# Shaping a minibinder against a Fodinibius TIGR03067 protein

The surface covered by the binder was a patch of strands and loops on a TIGR03067 domain-containing protein from Fodinibius. Hydrophobic side chains lay there beside several acidic ones and stretches of exposed backbone. The binder was a helical miniprotein of 81 residues.

Target sequence: MKYLILLLVCVAVSCQSNDQRLEEGRWIGSLSPMSHPDMENPVAYAVSYNENDELEIILIGPSGDPIQTRKPELKADTLTFSFKEPEEQVFLNCKLVREQSAFSGKCTDMEGKWAQFTMNPPQ

Starting binder: MSLEEFERELREIVRAKKAGEIGSEEFVDRLIELVLRNRENREEALRILRRFAREHPEIFEPLAIRYIRYKVREADEAEAQ

Computed backbone of the complex, before any changes:
């Protein structure tokens, strides 16, 4: 009985801890509007974990303007977050999927229009 | 270019896009070119463009103004070299 319970606890801990964590630091990527998929606009991501071990992501535009994301969450290989772009006052919901070490996917506004985002790990 | 000329040309670009005469790629390209031609009043031109984006959400892609501002700055920096 005791060894069976200890075995289950060890297995559960091993399965969760390493797969659910982004490398902290400066991630670098681009965004591309749907009309210009080959034209890249640089974006950076300040990724960290707070005192409660909760994921935090700050978007950083090419002029260094920070945008705090809302509800960043990594579930398996899917990273979700949202943000409000201050110049256009548009709210975007983002869903990026991990492919190897990088994430890519769409950030979509309330009308269903989107931009493509990429997010590459720190060097 | 005057801000009155800028807004007149902007209205024509918006009209053409809404009428289906130009596609999304040409729309964005024309907007970039229009802003580039208004060197002296760049920020006010971008403010007018932002107003049009709010008034016509069906034709402006998300982050369009941020993208246009970046491309215009990139072009200005390349020319200043």
């Amino acid at each position: 009985m005791k060894y069976l319970i200890l075995l289950l606890v060890c297995v559960a801990v091993s399965c969760q801890s390493n797969d659910q964590r982004l490398e902290e630091g400066r991630w670098i990527g681009s965004l591309s509007p749907m009309s210009h998929p080959d034209m890249e606009n640089p974006v950076a991501y300040a990724v960290s974990y707070n005192e409660n071990d909760e994921l935090e992501i700050i978007l950083i535009g090419p002029s260094g303007d920070p945008i705090q994301t809302r509800k960043p969450e990594l579930k398996a290989d899917t990273l979700t977050f949202s943000f409000k772009e201050p110049e256009e006052q548009v709210f975007l919901n983002c869903k990026l999927v991990r492919e190897q070490s990088a994430f890519s996917g769409k950030c979509t506004d309330m009308e269903g229009k989107w931009a493509q985002f990429t997010m590459n790990p720190p060097q | 270019m005057s801000l009155e000329e800028f807004e007149r040309e902007l209205r024509e670009i918006v009209r053409a896009k809404k009428a289906g005469e130009i596609g999304s790629e040409e729309f964005v390209d024309r907007l970039i070119e229009l802003v580039l031609r208004n060197r002296e009043n760049r920020e006010e031109a971008l403010r007018i463009l932002r107003r049009f984006a709010r008034e016509h959400p069906e034709i402006f892609e998300p982050l369009a103004i941020r993208y246009i501002r970046y491309k215009v700055r990139e072009a200005d920096e390349a020319e200043a070299q």

All structures and binding outcomes here were computed predictions, and none was measured.

In the starting model, the binder's second helix lay against the target's His36, and its third helix reached the target's Glu87 and Gln89. The following loop set binder Leu63 among the target's Leu31, Glu85, Leu92 and Phe117. The fourth helix began at the target's Glu88 and ran past its Pro33 and Pro42. Each candidate altered the binder, starting from the best design so far.

## The binder's loop and the target's hydrophobic pocket

The first candidate combined glutamate 25 to arginine, histidine 56 to asparagine, leucine 63 to phenylalanine and alanine 64 to valine. Predicted binding went down. Arg25 traded the target's His36 for a salt bridge with its Asp38, while Phe63 additionally reached target Ala115. Val64 lost the backbone hydrogen bond to target Glu88, and binder Asp29 and Glu61 lost bonds too. No single change could be blamed.

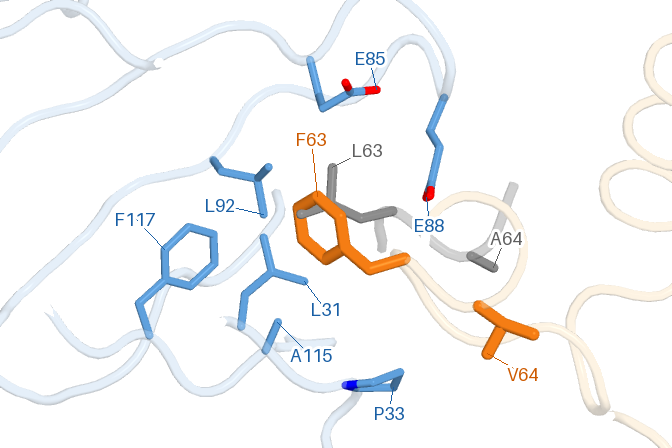
Leucine 63 to phenylalanine and alanine 64 to valine near target Leu31, Glu88 and Phe117, with old side chains gray, new ones orange and target residues blue. In every panel, a dashed line is a polar contact in that particular model; only those that persist from model to model count as bonds in the text.

The proline 57 to leucine candidate performed on par with the starting design in the model. Both residues bonded to target Lys113 through their backbone, so the new side chain apparently added little. The starting design was retained.

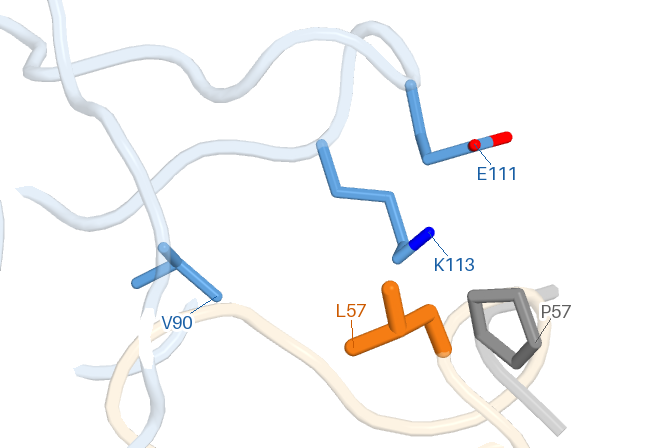
Proline 57 to leucine beside target Val90, Glu111 and Lys113.

The predicted effect of proline 57 to arginine was favorable. In place of the bond to target Lys113, Arg57 hydrogen-bonded to the backbone of target Glu88 and Gln89 and rested against Val90 and Glu111. Binder Glu58 took over the Lys113 bond. Arginine's long reach and hydrogen-bond donors probably suited this acidic edge in a way leucine could not. This became the best design so far.

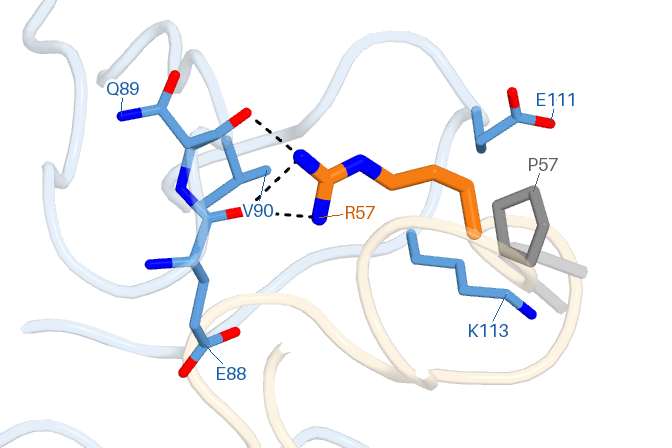
Proline 57 to arginine among target Glu88, Gln89, Val90, Glu111 and Lys113.

With glutamate 61 to arginine, modelled binding was far less favorable, and no reliable pose emerged. Glu61 had accepted hydrogen bonds from the backbone of target Met34 and Ser35, and had also bonded to the serine itself. A carboxylate suits backbone NH groups, and arginine, a donor, presumably could not replace it.

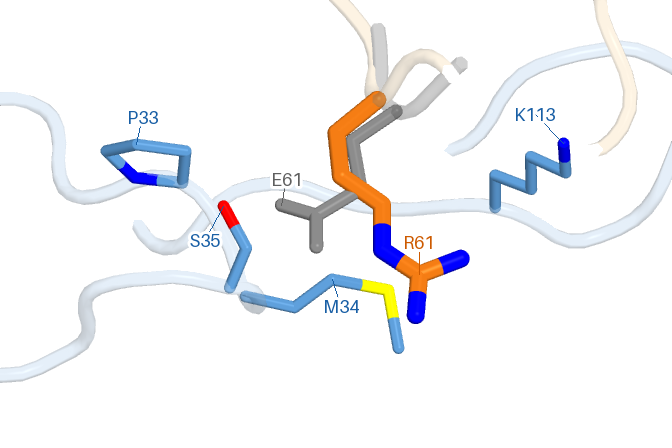
Glutamate 61 to arginine, shown with target Pro33, Met34, Ser35 and Lys113.

Predicted binding deteriorated after leucine 63 to phenylalanine alone. The ring kept leucine's partners and added the target's Phe83 and Ala115. Around it, however, binder Arg54, Arg57 and Pro62 lost contacts with target Gln89, Glu88 and Asp109, respectively. The bulkier residue may have filled the pocket at the cost of unseating its neighbors.

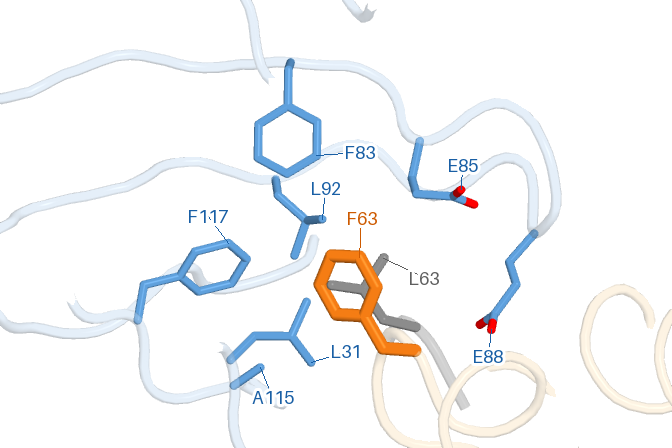
Leucine 63 to phenylalanine among target Leu31, Phe83, Leu92, Ala115 and Phe117.

## The flanking helices and their partners

Changing tyrosine 67 to proline lowered predicted binding. The tyrosine had covered the target's Leu31, Ser32, Pro33 and Asn41, bonding to the Ser32 backbone, whereas proline touched only Pro33 and Met39. Binder Arg66 also lost its backbone bond to target Glu88. Proline offered less surface and may have distorted the fourth helix.

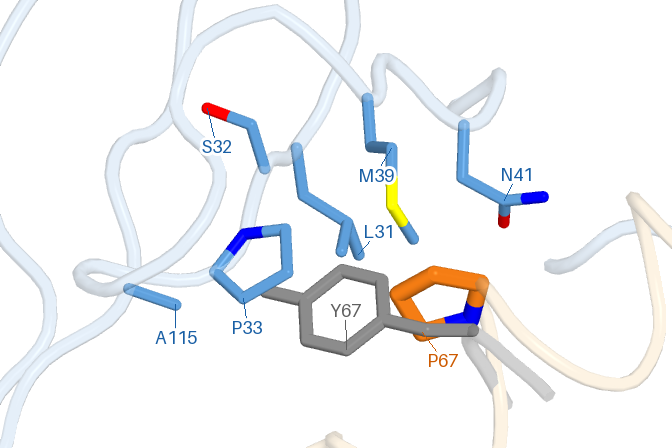
Tyrosine 67 to proline near target Leu31, Ser32, Pro33, Met39 and Asn41.

The serine 24 to histidine candidate was predicted to perform worse than the best design so far. Serine had only grazed the target, while histidine settled against its Ser35. Binder Glu61 lost its packing on that same serine, suggesting that the newcomer disturbed an existing contact.

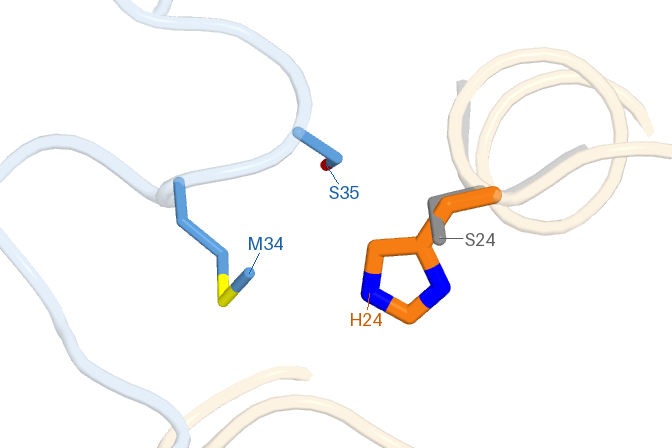
Serine 24 to histidine next to target Met34 and Ser35.

The computed effect of aspartate 29 to tyrosine, glutamate 61 to arginine, leucine 63 to alanine and arginine 69 to glutamine was strongly detrimental. The complex could not be modelled with confidence. Arg61 had done comparable damage alone. The other changes removed side chains that had served the target's His36, its pocket and its Glu87, but their separate costs were unknown.

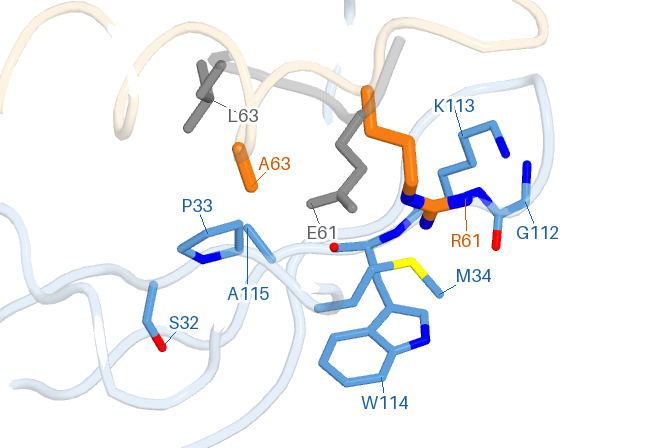
Leucine 63 to alanine and glutamate 61 to arginine, laid onto the earlier design's pose near target Pro33, Met34 and Trp114.

A candidate with valine 28 to arginine, alanine 64 to leucine, arginine 66 to tyrosine and lysine 71 to arginine bound far less favorably in the model. Tyr66 gave up the salt bridge to target Glu85. Arg28 bonded to target His36, but binder Asp29 stopped doing so. Leu64 kept its backbone bond, and Arg71 hardly reached target Met39. Losing the charge pair plausibly contributed, though it was not tested separately.

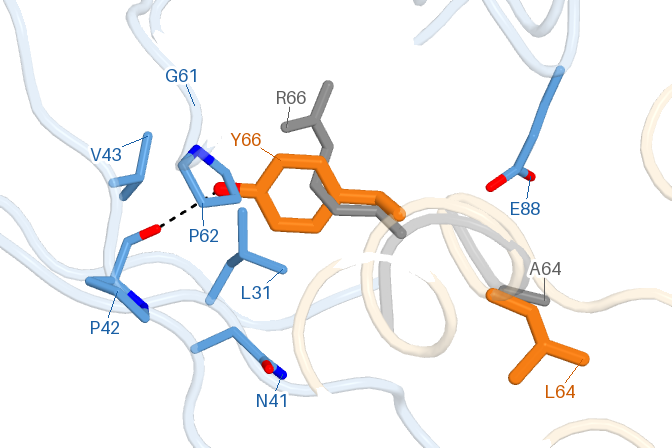
Arginine 66 to tyrosine and alanine 64 to leucine near target Leu31, Gly61, Pro62 and Glu88.

After valine 35 to alanine, glutamate 58 to lysine, tyrosine 67 to histidine and tyrosine 70 to arginine, predicted binding improved. Lys58 lay against target Glu111, where a positive charge should be more welcome than a negative one. His67 still covered target Leu31 through Pro33, though without tyrosine's hydrogen bond, and Arg70 bonded to the backbone of target Glu40. Binder position 35 made no lasting contact. Credit could not be divided, and all four changes were carried forward.

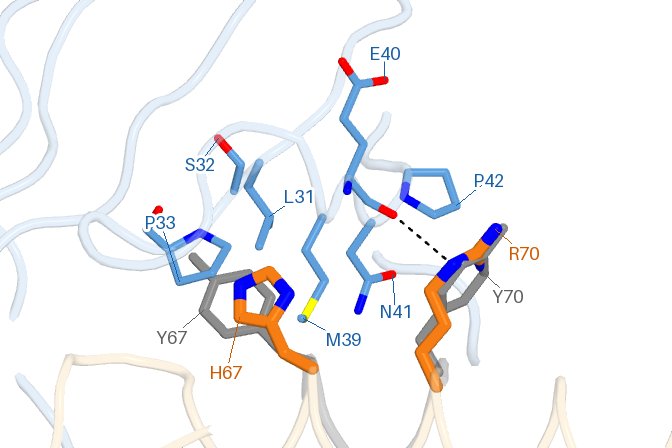
Tyrosine 67 to histidine and tyrosine 70 to arginine along target Leu31, Pro33, Glu40, Asn41 and Pro42.

When glutamate 25 to leucine was applied, computed binding fell. Both side chains leaned on target His36, so the contacts did not explain the difference.

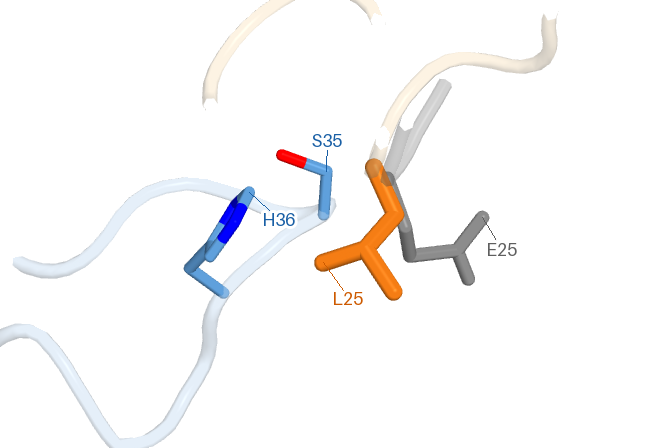
Glutamate 25 to leucine beside target Ser35 and His36.

## The loop's polar contacts and the target's acidic edge

The candidate with glutamate 25 to aspartate, aspartate 29 to asparagine, arginine 57 to leucine and glutamate 61 to aspartate was predicted to perform far worse. It had no dependable pose. Leu57 undid the earlier arginine gain, and Asp61, although still acidic, may have been too short to reach the backbone of target Met34 and Ser35. Neither explanation was isolated.

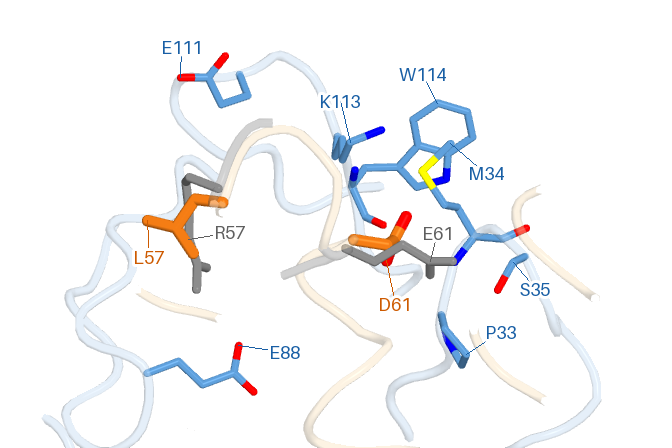
Glutamate 61 to aspartate and arginine 57 to leucine, laid onto the earlier design's pose near target Met34, Ser35, Glu88 and Glu111.

The modelled effect of lysine 58 to methionine, phenylalanine 60 to leucine, alanine 64 to glutamate and arginine 70 to lysine was severely detrimental. Again the binder found no convincing placement. Met58 removed a positive charge near target Glu111, and Glu64 added a negative one near target Glu88, so charge mismatch was one possible cause.

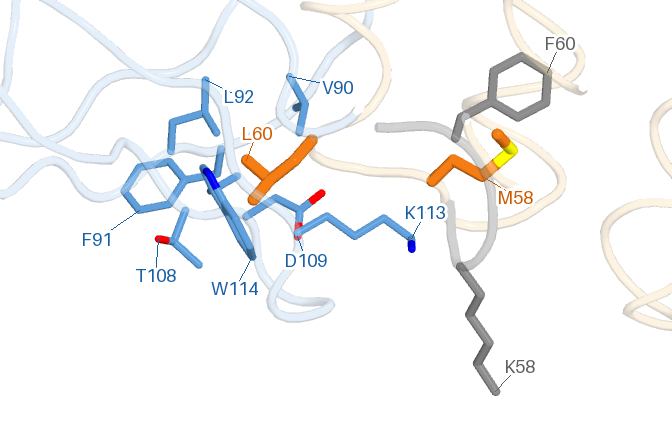
Phenylalanine 60 to leucine and lysine 58 to methionine, laid onto the earlier design's pose near target Val90, Asp109 and Lys113.

In the model, glutamate 25 to lysine, arginine 50 to alanine, isoleucine 65 to valine and arginine 70 to tyrosine together gave more favorable binding. Lys25 and Val65 preserved their predecessors' contacts, and the restored Tyr70 lay on target Asn41, Pro42 and Pro62. Ala50 surrendered a salt bridge to target Glu87. Meanwhile, the unchanged binder Arg66 paired with target Asp65 and recovered its backbone bond to Glu88, hinting at a better-seated helix. The whole set entered the best design so far.

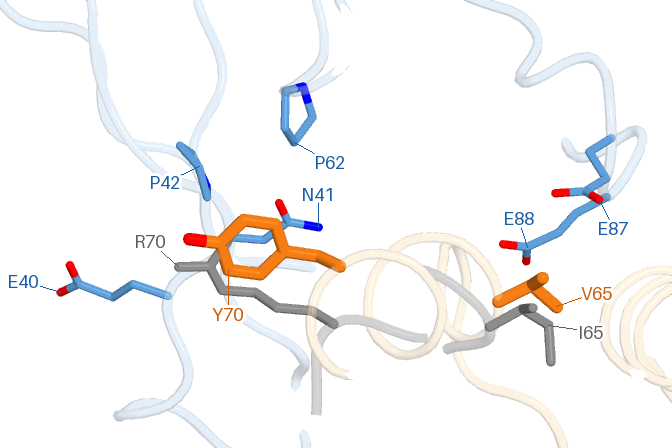
Arginine 70 to tyrosine and isoleucine 65 to valine near target Asn41, Pro42, Pro62 and Glu88.

Predicted binding remained comparable after serine 24 to leucine, isoleucine 59 to glutamine, arginine 66 to lysine and arginine 73 to methionine. Lys66 kept the salt bridge to target Glu85 but not to Asp65, while Leu24 gained packing on target Met34 and Ser35. Binder positions 59 and 73 stayed peripheral. Gains and losses may have cancelled, and the changes were not kept.

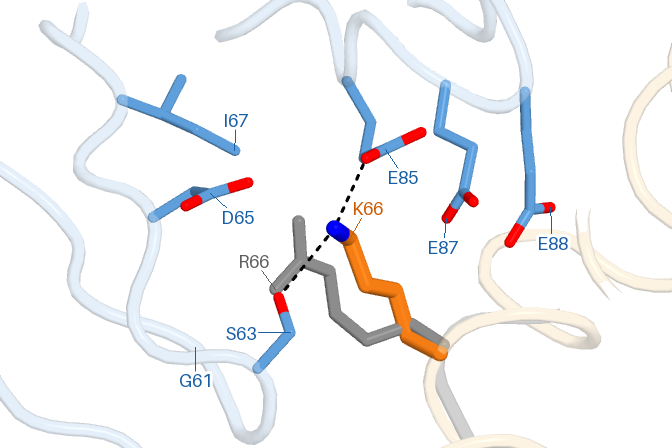
Arginine 66 to lysine near target Asp65, Glu85 and Glu88.

## The pocket and its rim

With arginine 54 to lysine, isoleucine 59 to phenylalanine, phenylalanine 60 to tyrosine and leucine 63 to arginine, predicted binding dropped sharply. No trustworthy pose was obtained. Arg63 would have put a charge into a largely hydrophobic pocket, a likely penalty, though the change also at stake in binder Arg54's bond to the target Glu87 backbone could have mattered.

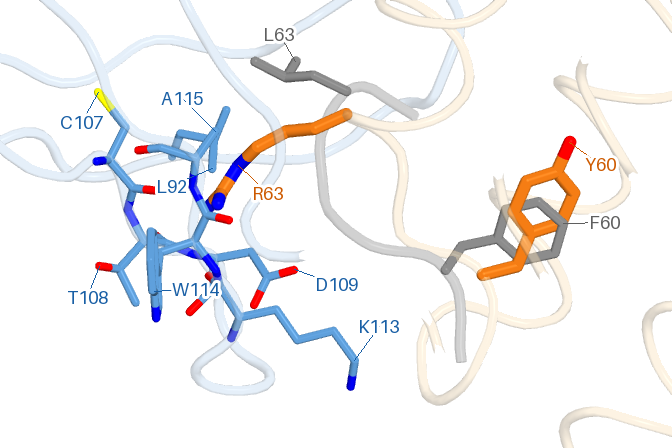
Leucine 63 to arginine and phenylalanine 60 to tyrosine, laid onto the earlier design's pose near target Leu92, Asp109 and Trp114.

The candidate carrying alanine 50 to tyrosine, arginine 57 to tyrosine, lysine 58 to aspartate and leucine 63 to histidine performed far worse in the model. Tyr50 gained a hydrogen bond to target Glu87, but Tyr57 lost arginine's bonds to the backbone of target Glu88 and Gln89. Asp58 made only faint contact, and the more polar His63 no longer touched target Leu92. Binder Arg66 also lost its pairing with target Asp65. These losses probably outweighed the gain.

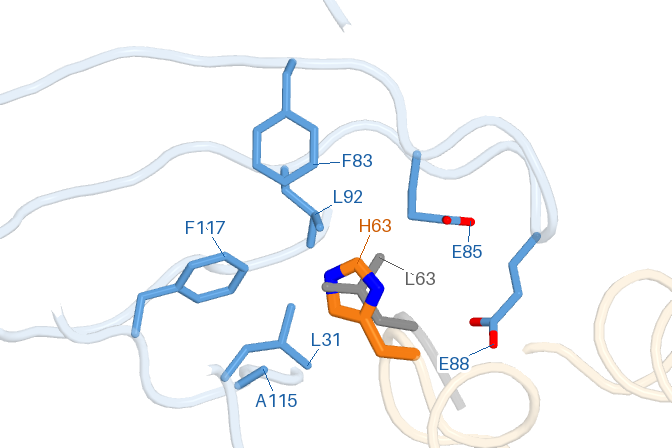
Leucine 63 to histidine among target Leu31, Phe83, Glu85, Leu92 and Phe117.

The predicted effect of alanine 50 to arginine, leucine 63 to phenylalanine, valine 65 to isoleucine and histidine 67 to tyrosine was strongly detrimental. Arg50 restored its salt bridge to target Glu87, and the other three each touched more of the target. Yet binder Pro62 lost target Asp109, as it had with Phe63 alone, and binder Arg54 and Glu61 lost contacts too. Added bulk seemed to compromise the loop's fit.

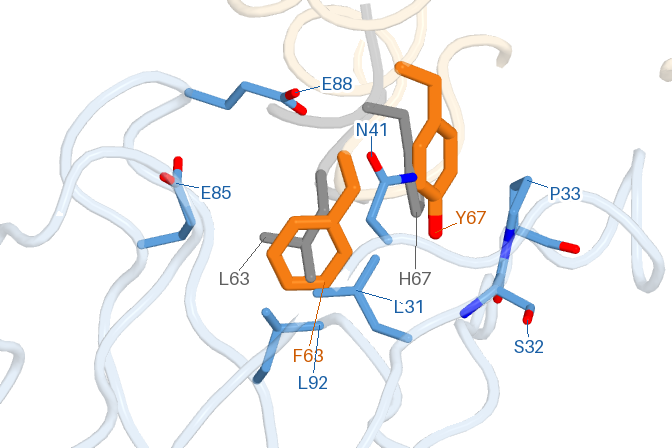
Leucine 63 to phenylalanine and histidine 67 to tyrosine near target Leu31, Pro33, Asn41 and Leu92.

## The interface as a whole

The overall best design came from the fourteenth candidate. It differed from the start at Lys25, Ala35, Ala50, Arg57, Lys58, Val65 and His67. It was predicted to bind far better than the starting design, with a confidently modelled interface.

Final binder: MSLEEFERELREIVRAKKAGEIGSKEFVDRLIELALRNRENREEALRILARFAREHRKIFEPLAVRHIRYKVREADEAEAQ

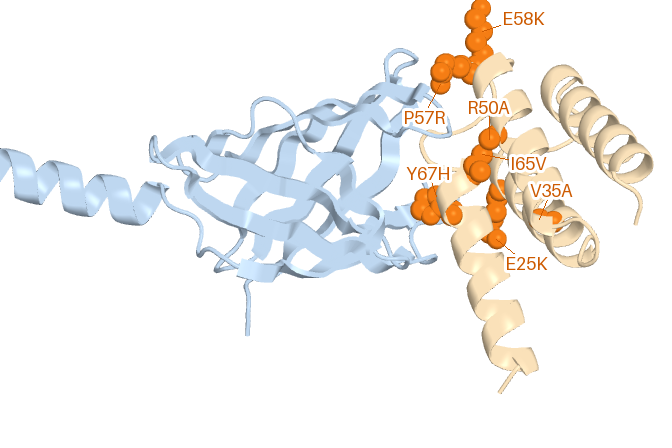
The final complex, with the target pale blue, the binder pale orange and side chains that differ from the start as orange spheres.

The predictions favored a binder anchored by its loop and the start of its fourth helix. They preferred leucine at binder position 63 for the hydrophobic pocket, glutamate at 61 for the backbone of target Met34 and Ser35, and arginine at 57 for the backbone of target Glu88 and Gln89. Single changes supported each of these. With less certainty, they favored positive side chains at binder positions 58 and 66 facing target acids, a small residue at 64 beside target Glu88, and rings at 67 and 70 over target Pro33 and Pro42.

They argued against phenylalanine at binder position 63, arginine at 61, proline at 67, histidine at 24 and leucine at 25. Alanine, histidine and arginine at 63 appeared only in poorly performing combinations. Above all, extra contacts at one position tended not to improve predicted binding when the loop lost its hold nearby.